Scientist: The target is a DUF1214 domain-containing protein from Burkholderiales: MPITWPACLRRYWAYGNSKVEAIYPAYFLDADGQKLNGGQRHTIRFAPGQLPPVNALWSLTLYELPSSLLYANPLNRYLVNSSNLPTLKRDADGGITLYVQHDSPGVERESNWLPAPDGPFFSVMRLYWPKKPALDGQWKAPAMQRIQ

The starting minibinder is: SDDFLDDLNFPIDEDFFKAIESFLRLFLEKMPDPSDDEKTLATKLFLKFYKKHYEDNGGSGVMTSDEVIDMVNKVVDLVKNQ

The two are predicted to dock like this:
Amino acid sequence: MPITWPACLRRYWAYGNSKVEAIYPAYFLDADGQKLNGGQRHTIRFAPGQLPPVNALWSLTLYELPSSLLYANPLNRYLVNSSNLPTLKRDADGGITLYVQHDSPGVERESNWLPAPDGPFFSVMRLYWPKKPALDGQWKAPAMQRIQ
Amino acid sequence: SDDFLDDLNFPIDEDFFKAIESFLRLFLEKMPDPSDDEKTLATKLFLKFYKKHYEDNGGSGVMTSDEVIDMVNKVVDLVKNQ
């Protein structure tokens, strides 16, 4: 893997949860074990109360393969941010669904769309100043589900 | 809007990731056990100062080590005086 991903994964807290600056769940495969390709439609769903638990912010970005470069997309959207979520539409139960795909998921879902390359990609979720549930495993990043 | 990232005019890119990660690490060296409220305030201040840096430097998010240290010192002072 010609990315800085392994170096970023070596960041860890020195003492207690208050000292951990970041953790980086990554998506190389969908929930069925298939390599990610933006030509397919994917979702990441956070159930109510299951947004990434952070004191600072969280993000989700996509990287083209094989180059491992951050994907430039037509919305200039490289991050879905937790610190103020009013722009994301909520599911009927209060959860949040993100749409990870090359093609638009339609105007009703555009606020929750993270455009992906039309081809192979991987994704990195970044949790800055993660709270204890993320550090001790009570919270885990939801799967990238392929749909259709 | 309470979504301050929608009001920001800088990209969330590798320069941003490097800056925030350096900031968080150096902040913890200066304030080793911040409360959740102190972490939240520090983050809001970082984003404000990062935006100003980006604007003042011709649309560049690149920060030197000294620039990050100076920002950390300013943020620590503000957090401790709240």

Colleague: All structures and binding changes here are computed predictions, unconfirmed by measurement.

Scientist: The first candidate changes binder leucine 5 and isoleucine 12 to lysine. Both sit in loops, Leu5 against target Asn81 and Ile12 grazing target Leu70 and Tyr78. Which way does binding move?

Colleague: Sharply downward, in the prediction. Neither lysine finds a lasting contact. Charge may suit these nonpolar positions poorly, though the swaps can't be judged separately.

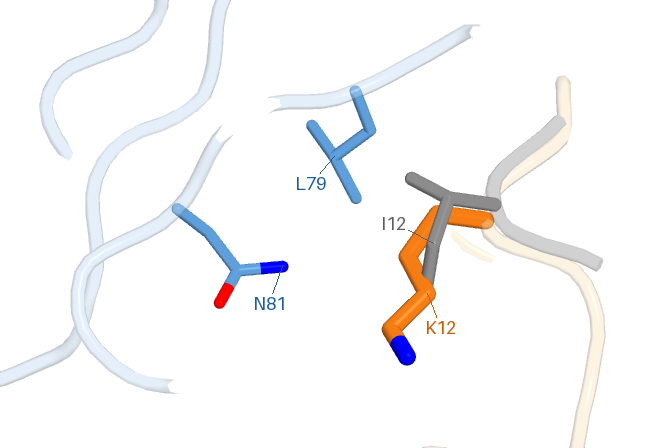
Isoleucine 12 to lysine, with the old side chain gray, the new one orange, and target Leu79 and Asn81 blue. In every panel, a dashed line is a polar contact in that particular model; a bond that most other predictions lack is treated as absent in the text.

Scientist: In the binder's first helix, Arg25 brushes target Glu21. Does arginine 25 to tyrosine outperform the reference, still our starting design?

Colleague: No, it is predicted to underperform badly. Tyrosine also just brushes that glutamate, while binder Leu5 gains contact with target Ser83. Losing a positive charge near an acid may be the cost.

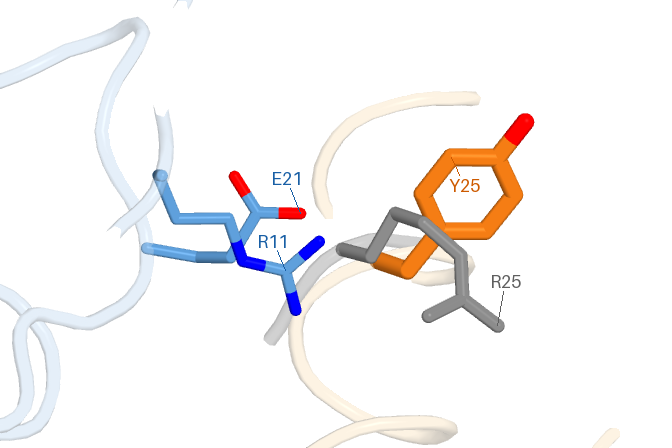
Arginine 25 to tyrosine, with target Arg11 and Glu21.

Scientist: Take leucine 5 to tyrosine with leucine 28 to serine. Leu5 meets target Asn81, and first-helix Leu28 lies against target Lys19 and Trp129. Does binding drop?

Colleague: No, predicted binding climbs, and this becomes the reference. Tyr5 hydrogen-bonds to the backbone of target Ala56, and Ser28 to target Glu21. Together they may outweigh the bond that binder Thr40 loses to the backbone of target Asn55.

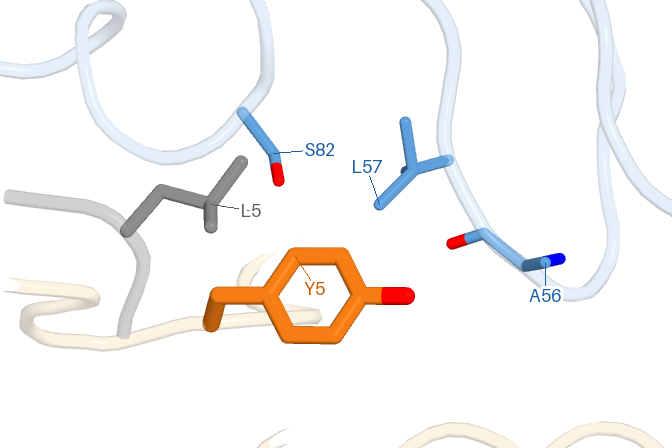
Leucine 5 to tyrosine, with target Ala56, Leu57 and Ser82 and the old binder laid onto the new pose.

Scientist: Is proline 32 to glutamate with lysine 39 to tryptophan an improvement? The loop proline grazes target Lys19, and the second-helix lysine rests on target Asn55 and Trp129.

Colleague: No, a large predicted regression. The binder can't be placed reliably, so contacts offer no explanation. Tryptophan might crowd the site, or losing proline might loosen the loop.

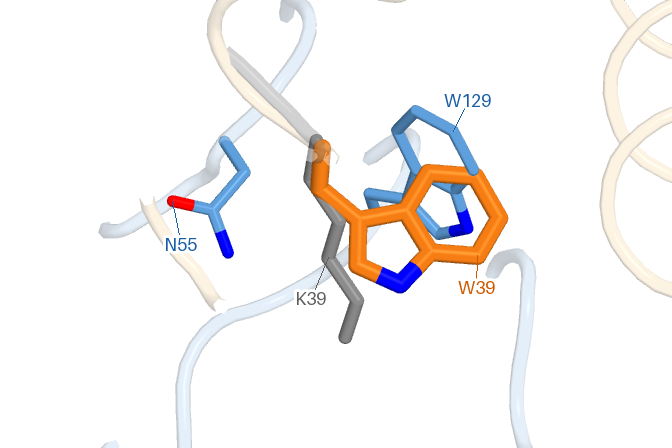
Lysine 39 to tryptophan, overlaid on the earlier pose, with target Asn55 and Trp129.

Scientist: First-helix Phe17 sits against target Thr61, Arg126 and Tyr128, while second-helix Asp36 hydrogen-bonds to target Asn55. Does phenylalanine 17 to aspartate with aspartate 36 to leucine strengthen binding?

Colleague: No, modelled binding gets far weaker, and no trustworthy pose emerges. The pair plausibly sacrifices both aromatic packing and a polar anchor.

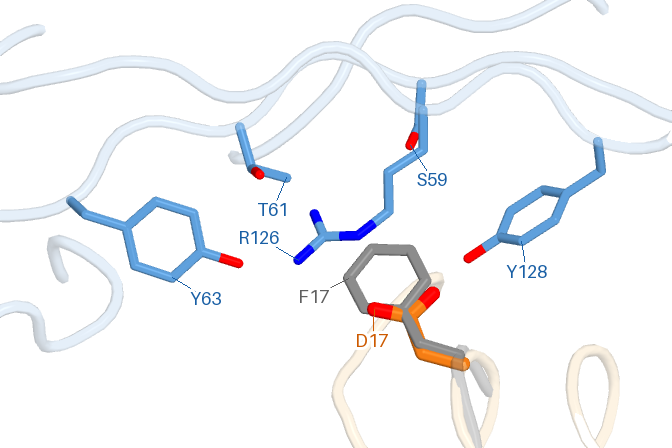
Phenylalanine 17 to aspartate, overlaid on the earlier pose, with target Ser59, Thr61, Tyr63, Arg126 and Tyr128.

Scientist: Which way does binding go with phenylalanine 4 to alanine and lysine 39 to tyrosine? Loop residue Phe4 has no stable target contact, and Lys39 leans on target Asn55 and Trp129.

Colleague: Downward, as computed. Tyr39 keeps those partners, but the binder shifts. Its Leu47 gains packing with target Leu57, while its Tyr5 and Asp36 lose their hydrogen bonds. The new ring may displace it, though either swap could contribute.

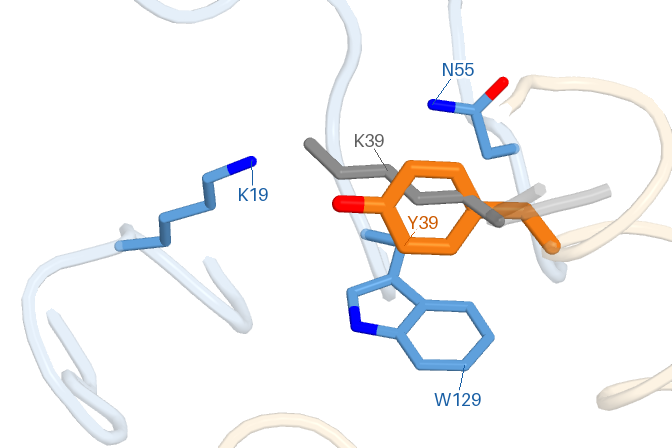
Lysine 39 to tyrosine, with target Lys19, Asn55 and Trp129.

Scientist: First-helix Ile20 nestles against target Leu57 and Tyr128. Does isoleucine 20 to methionine outperform the reference?

Colleague: Yes, it is predicted to bind better, and it carries forward. Met20 contacts target Tyr128 without adding partners, so the reason is unclear. Perhaps a flexible, unbranched chain fits the ring more comfortably.

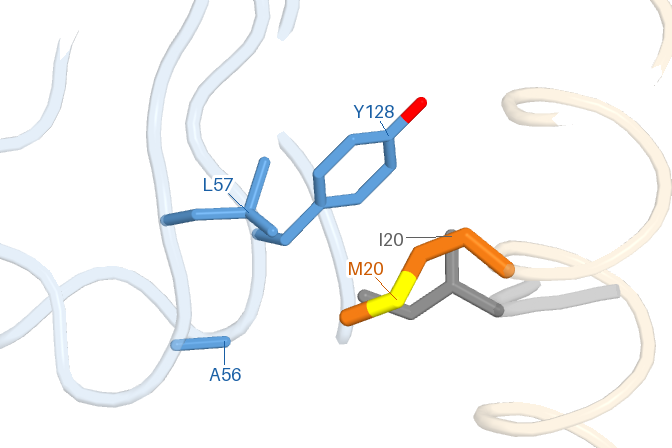
Isoleucine 20 to methionine, with target Ala56, Leu57 and Tyr128.

Scientist: Judge alanine 42 to glutamate, where the second helix touches target Trp129. Does binding drop?

Colleague: Yes, predicted binding drops steeply. Glu42 keeps that contact and adds a hydrogen bond to it, but the pose moves and binder Phe16 leaves target Leu57. The site probably accommodates a long, charged chain poorly.

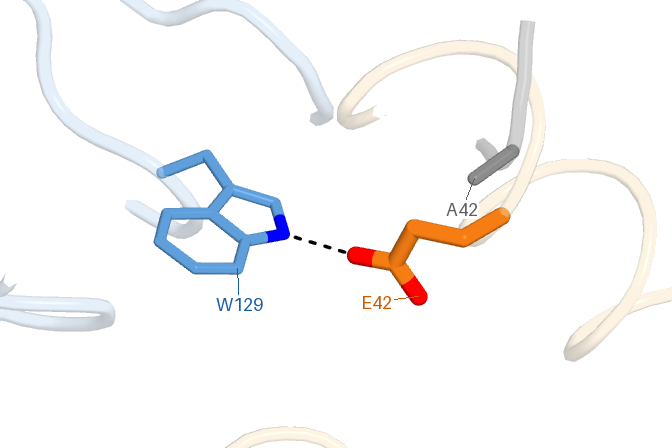
Alanine 42 to glutamate, with target Trp129.

Scientist: Is tyrosine 5 to aspartate with leucine 24 to proline an improvement? Tyr5 bonds to the backbone of target Ala56, and first-helix Leu24 contacts target Glu21, Tyr128 and Trp129.

Colleague: No, a severe computed regression, with no dependable pose. Proline likely disrupts the helix, though its effect isn't isolated.

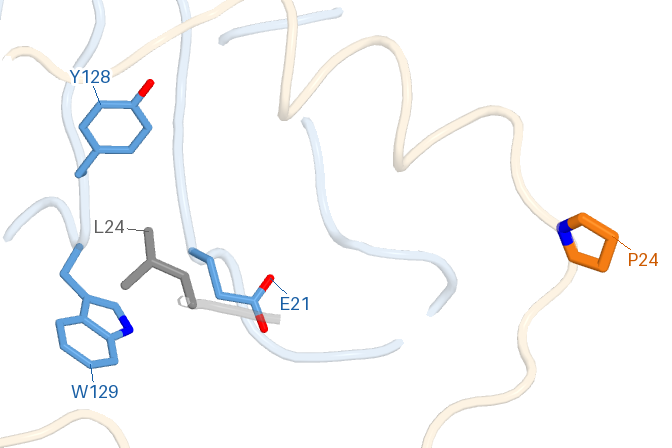
Leucine 24 to proline, overlaid on the earlier pose, with target Glu21, Tyr128 and Trp129.

Scientist: The binder's own Glu21, in the first helix, hydrogen-bonds to target Tyr24 and Tyr128, and its Leu24 sits as before. Does glutamate 21 to phenylalanine with leucine 24 to methionine strengthen binding?

Colleague: No, it is expected to weaken greatly. Met24 keeps leucine's partners, but Phe21 only skims target Tyr24, and the shifted binder loses Phe16's packing. I suspect the missing bonds to the tyrosines.

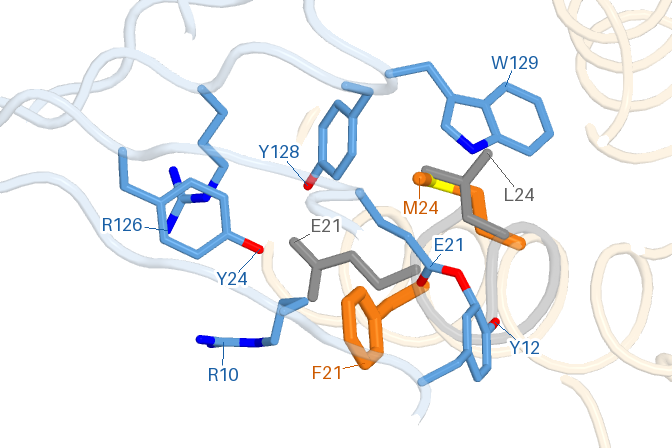
Leucine 24 to methionine and glutamate 21 to phenylalanine, with target residues including Glu21, Tyr24, Tyr128 and Trp129.

Scientist: Loop residue Asp13 has no lasting target contact, and second-helix Thr43 meets target Ala56. Where do aspartate 13 to tyrosine and threonine 43 to valine take binding?

Colleague: Far downward, by prediction. Tyr13 reaches target Leu70 and Tyr78, and Val43 adds target Trp129, but the binder repositions. Those added contacts don't explain the loss.

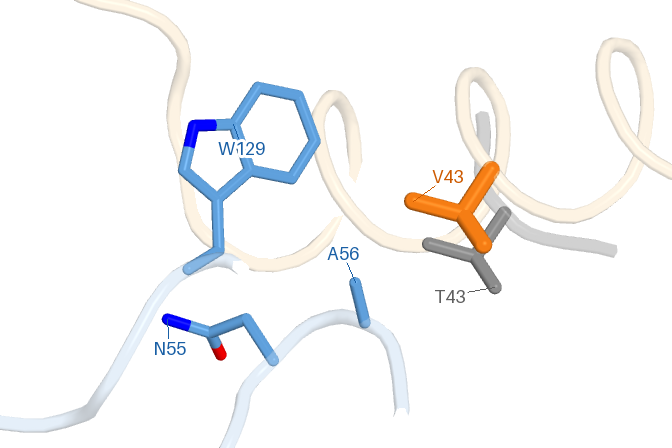
Threonine 43 to valine, with target Asn55, Ala56 and Trp129.

Scientist: Does phenylalanine 4 to isoleucine with glutamate 21 to aspartate outperform the reference? Phe4 lacks a steady target partner, and the glutamate bonds to target Tyr24 and Tyr128.

Colleague: Yes, it outperforms in the prediction, and both swaps carry forward. Ile4 stays unengaged, Asp21 retains the bonds, and binder Glu14 now presses against target Tyr63. The shorter acid may seat the helix better.

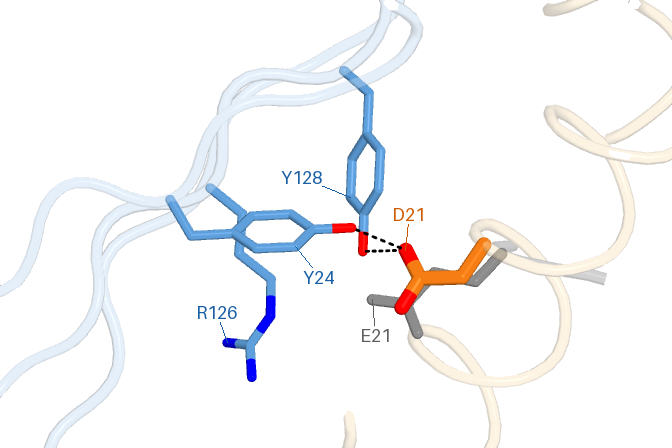
Glutamate 21 to aspartate, with target Tyr24, Arg126 and Tyr128.

Scientist: Consider aspartate 36 to leucine alone. The aspartate touches and hydrogen-bonds to target Asn55. Does binding drop?

Colleague: Yes, modelled binding drops. Leucine still touches the asparagine but cannot bond to its amide, suggesting that the polar interaction matters.

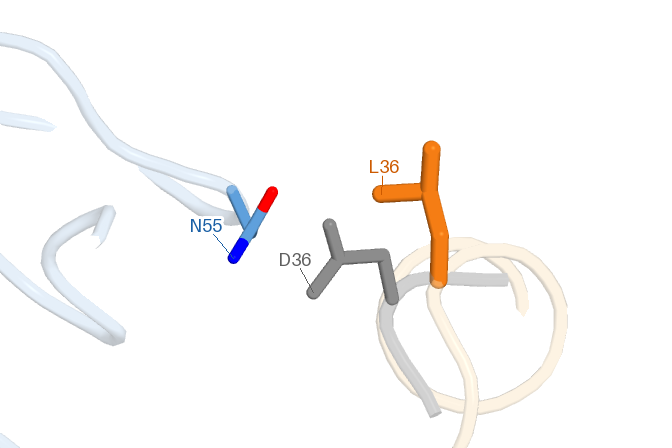
Aspartate 36 to leucine, with target Asn55.

Scientist: Is alanine 42 to leucine, at the contact with target Trp129, an improvement?

Colleague: No, a predicted regression, although leucine keeps the contact. With glutamate also losing here, size seems to matter even without charge.

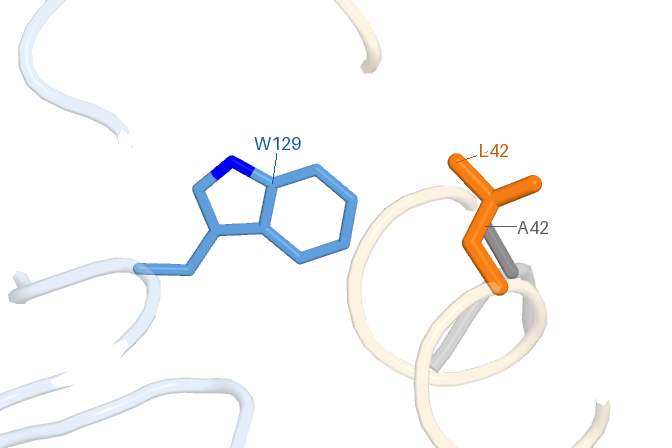
Alanine 42 to leucine, with target Trp129.

Scientist: Binder Phe17 now rests on target Ser59, Arg126 and Tyr128, and binder Asp21 bonds to target Tyr24 and Tyr128. Does phenylalanine 17 to methionine with aspartate 21 to asparagine strengthen binding?

Colleague: No, computed binding is much weaker. Met17 retains only target Arg126, and Asn21 only target Tyr24. Binder Glu14 loses its packing with target Tyr63 and its salt bridge to target Arg126. Ring and charge may both support this patch.

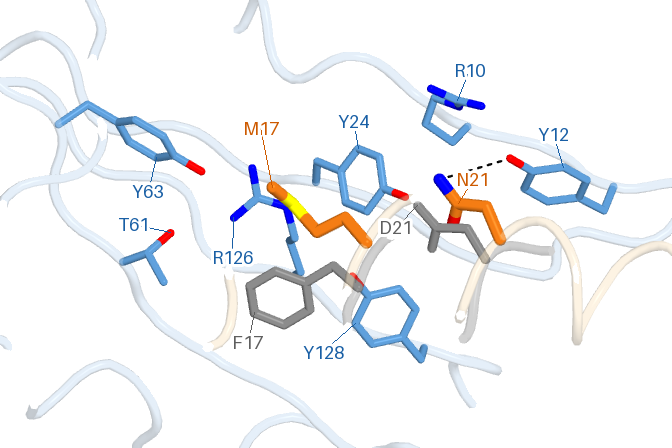
Phenylalanine 17 to methionine and aspartate 21 to asparagine, with target residues including Tyr24, Tyr63, Arg126 and Tyr128.

Scientist: What direction does binding take with aspartate 21 to glutamate, restoring the original partner of target Tyr24 and Tyr128?

Colleague: Downward, in the model. The hydrogen bonds persist, but binder Glu14 stops packing against target Tyr63. Since binder Ile4 remains, this isolates a benefit of aspartate, probably from its shorter reach.

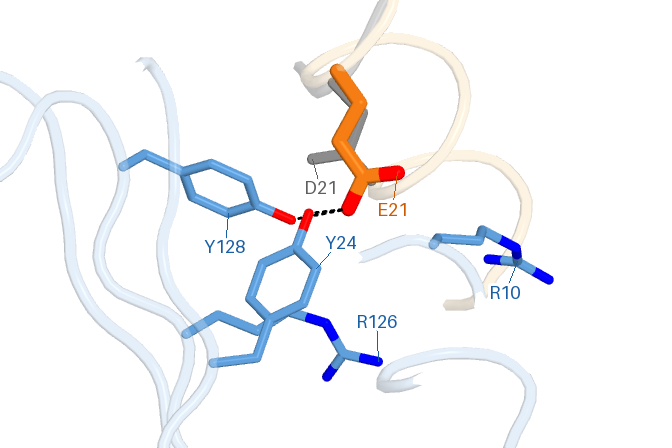
Aspartate 21 to glutamate, with target Arg10, Tyr24, Arg126 and Tyr128.

Scientist: First-helix Phe16 lies against target Leu57. Does phenylalanine 16 to methionine outperform the reference?

Colleague: No, it is predicted to underperform. Methionine holds no stable target contact, so being hydrophobic apparently isn't enough.

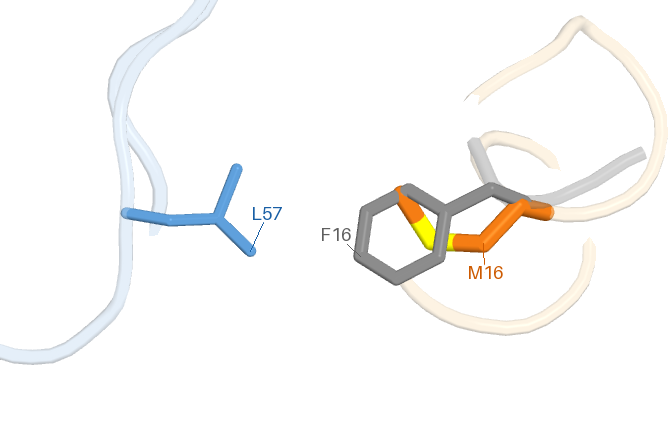
Phenylalanine 16 to methionine, with target Leu57.

Scientist: And phenylalanine 16 to alanine, at that same contact? Does binding drop?

Colleague: Yes, predicted binding falls heavily. Alanine loses the contact and the binder shifts, bringing its Tyr5 against target Ala56 and Leu57 and its Phe17 against target Leu79. A methyl group probably leaves a bigger gap than methionine does.

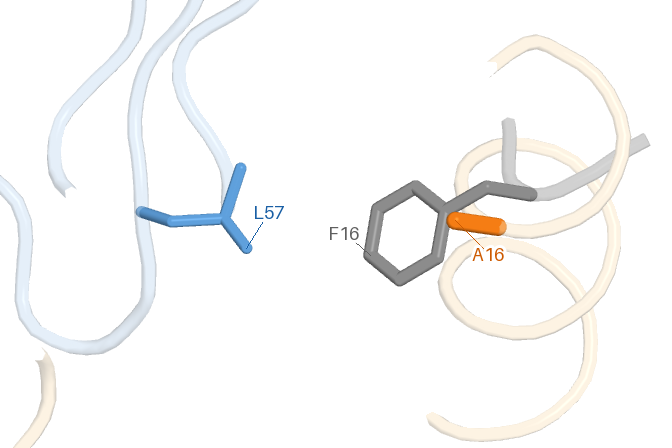
Phenylalanine 16 to alanine, with target Leu57.

Scientist: Second-helix Leu47 only grazes target Leu57. Is leucine 47 to glutamine an improvement?

Colleague: No, a computed regression. Glutamine grazes it too, but binder Tyr5 loses its bond to target Ala56. A polar amide may unsettle this nonpolar edge.

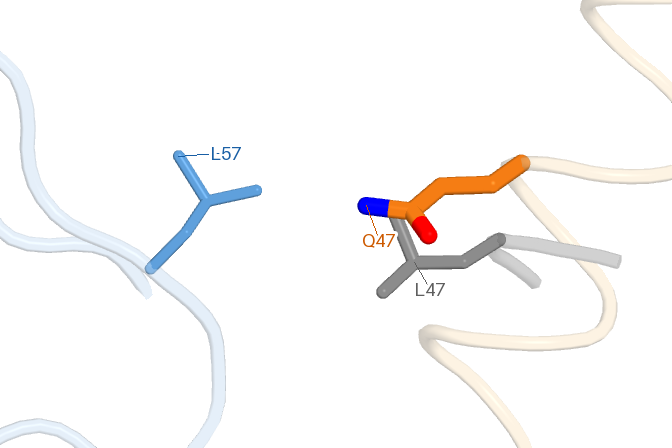
Leucine 47 to glutamine, with target Leu57.

Scientist: Which candidate is best overall?

Colleague: The one combining phenylalanine 4 to isoleucine, leucine 5 to tyrosine, isoleucine 20 to methionine, glutamate 21 to aspartate and leucine 28 to serine. It is predicted to bind far better than the start, with a confidently modelled interface: SDDIYDDLNFPIDEDFFKAMDSFLRLFSEKMPDPSDDEKTLATKLFLKFYKKHYEDNGGSGVMTSDEVIDMVNKVVDLVKNQ

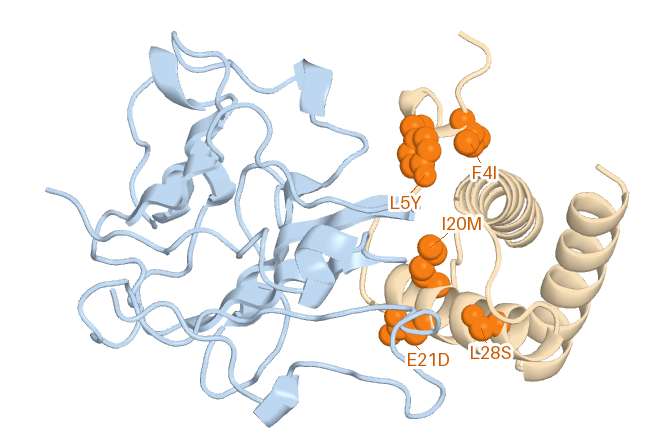
The final complex, with the target pale blue, the binder pale orange and the changed side chains as orange spheres.

Scientist: So what does this target want from a binder?

Colleague: The predictions favor a nonpolar face on the first helix, with Phe16, Phe17, Met20, Leu24 and Phe27 covering target Leu57, Tyr128 and Trp129. Around it, they favor binder acids: a short Asp21 for target Tyr24 and Tyr128, Asp36 for target Asn55, and Glu14, never varied, for target Tyr63 and Arg126. Binder Tyr5 and Ser28 supply hydrogen bonds, though their benefit is seen only as a pair. On the second helix, small Ala42 and nonpolar Leu47 are preferred.

They disfavor removing the ring at binder position 16, enlarging 42 or putting tyrosine at 25. Less certainly, since these come from paired swaps, they disfavor aromatics at 21 or 39, losing the ring at 17, and proline within the first helix. Extra contacts don't help predicted binding in any candidate whose pose shifts.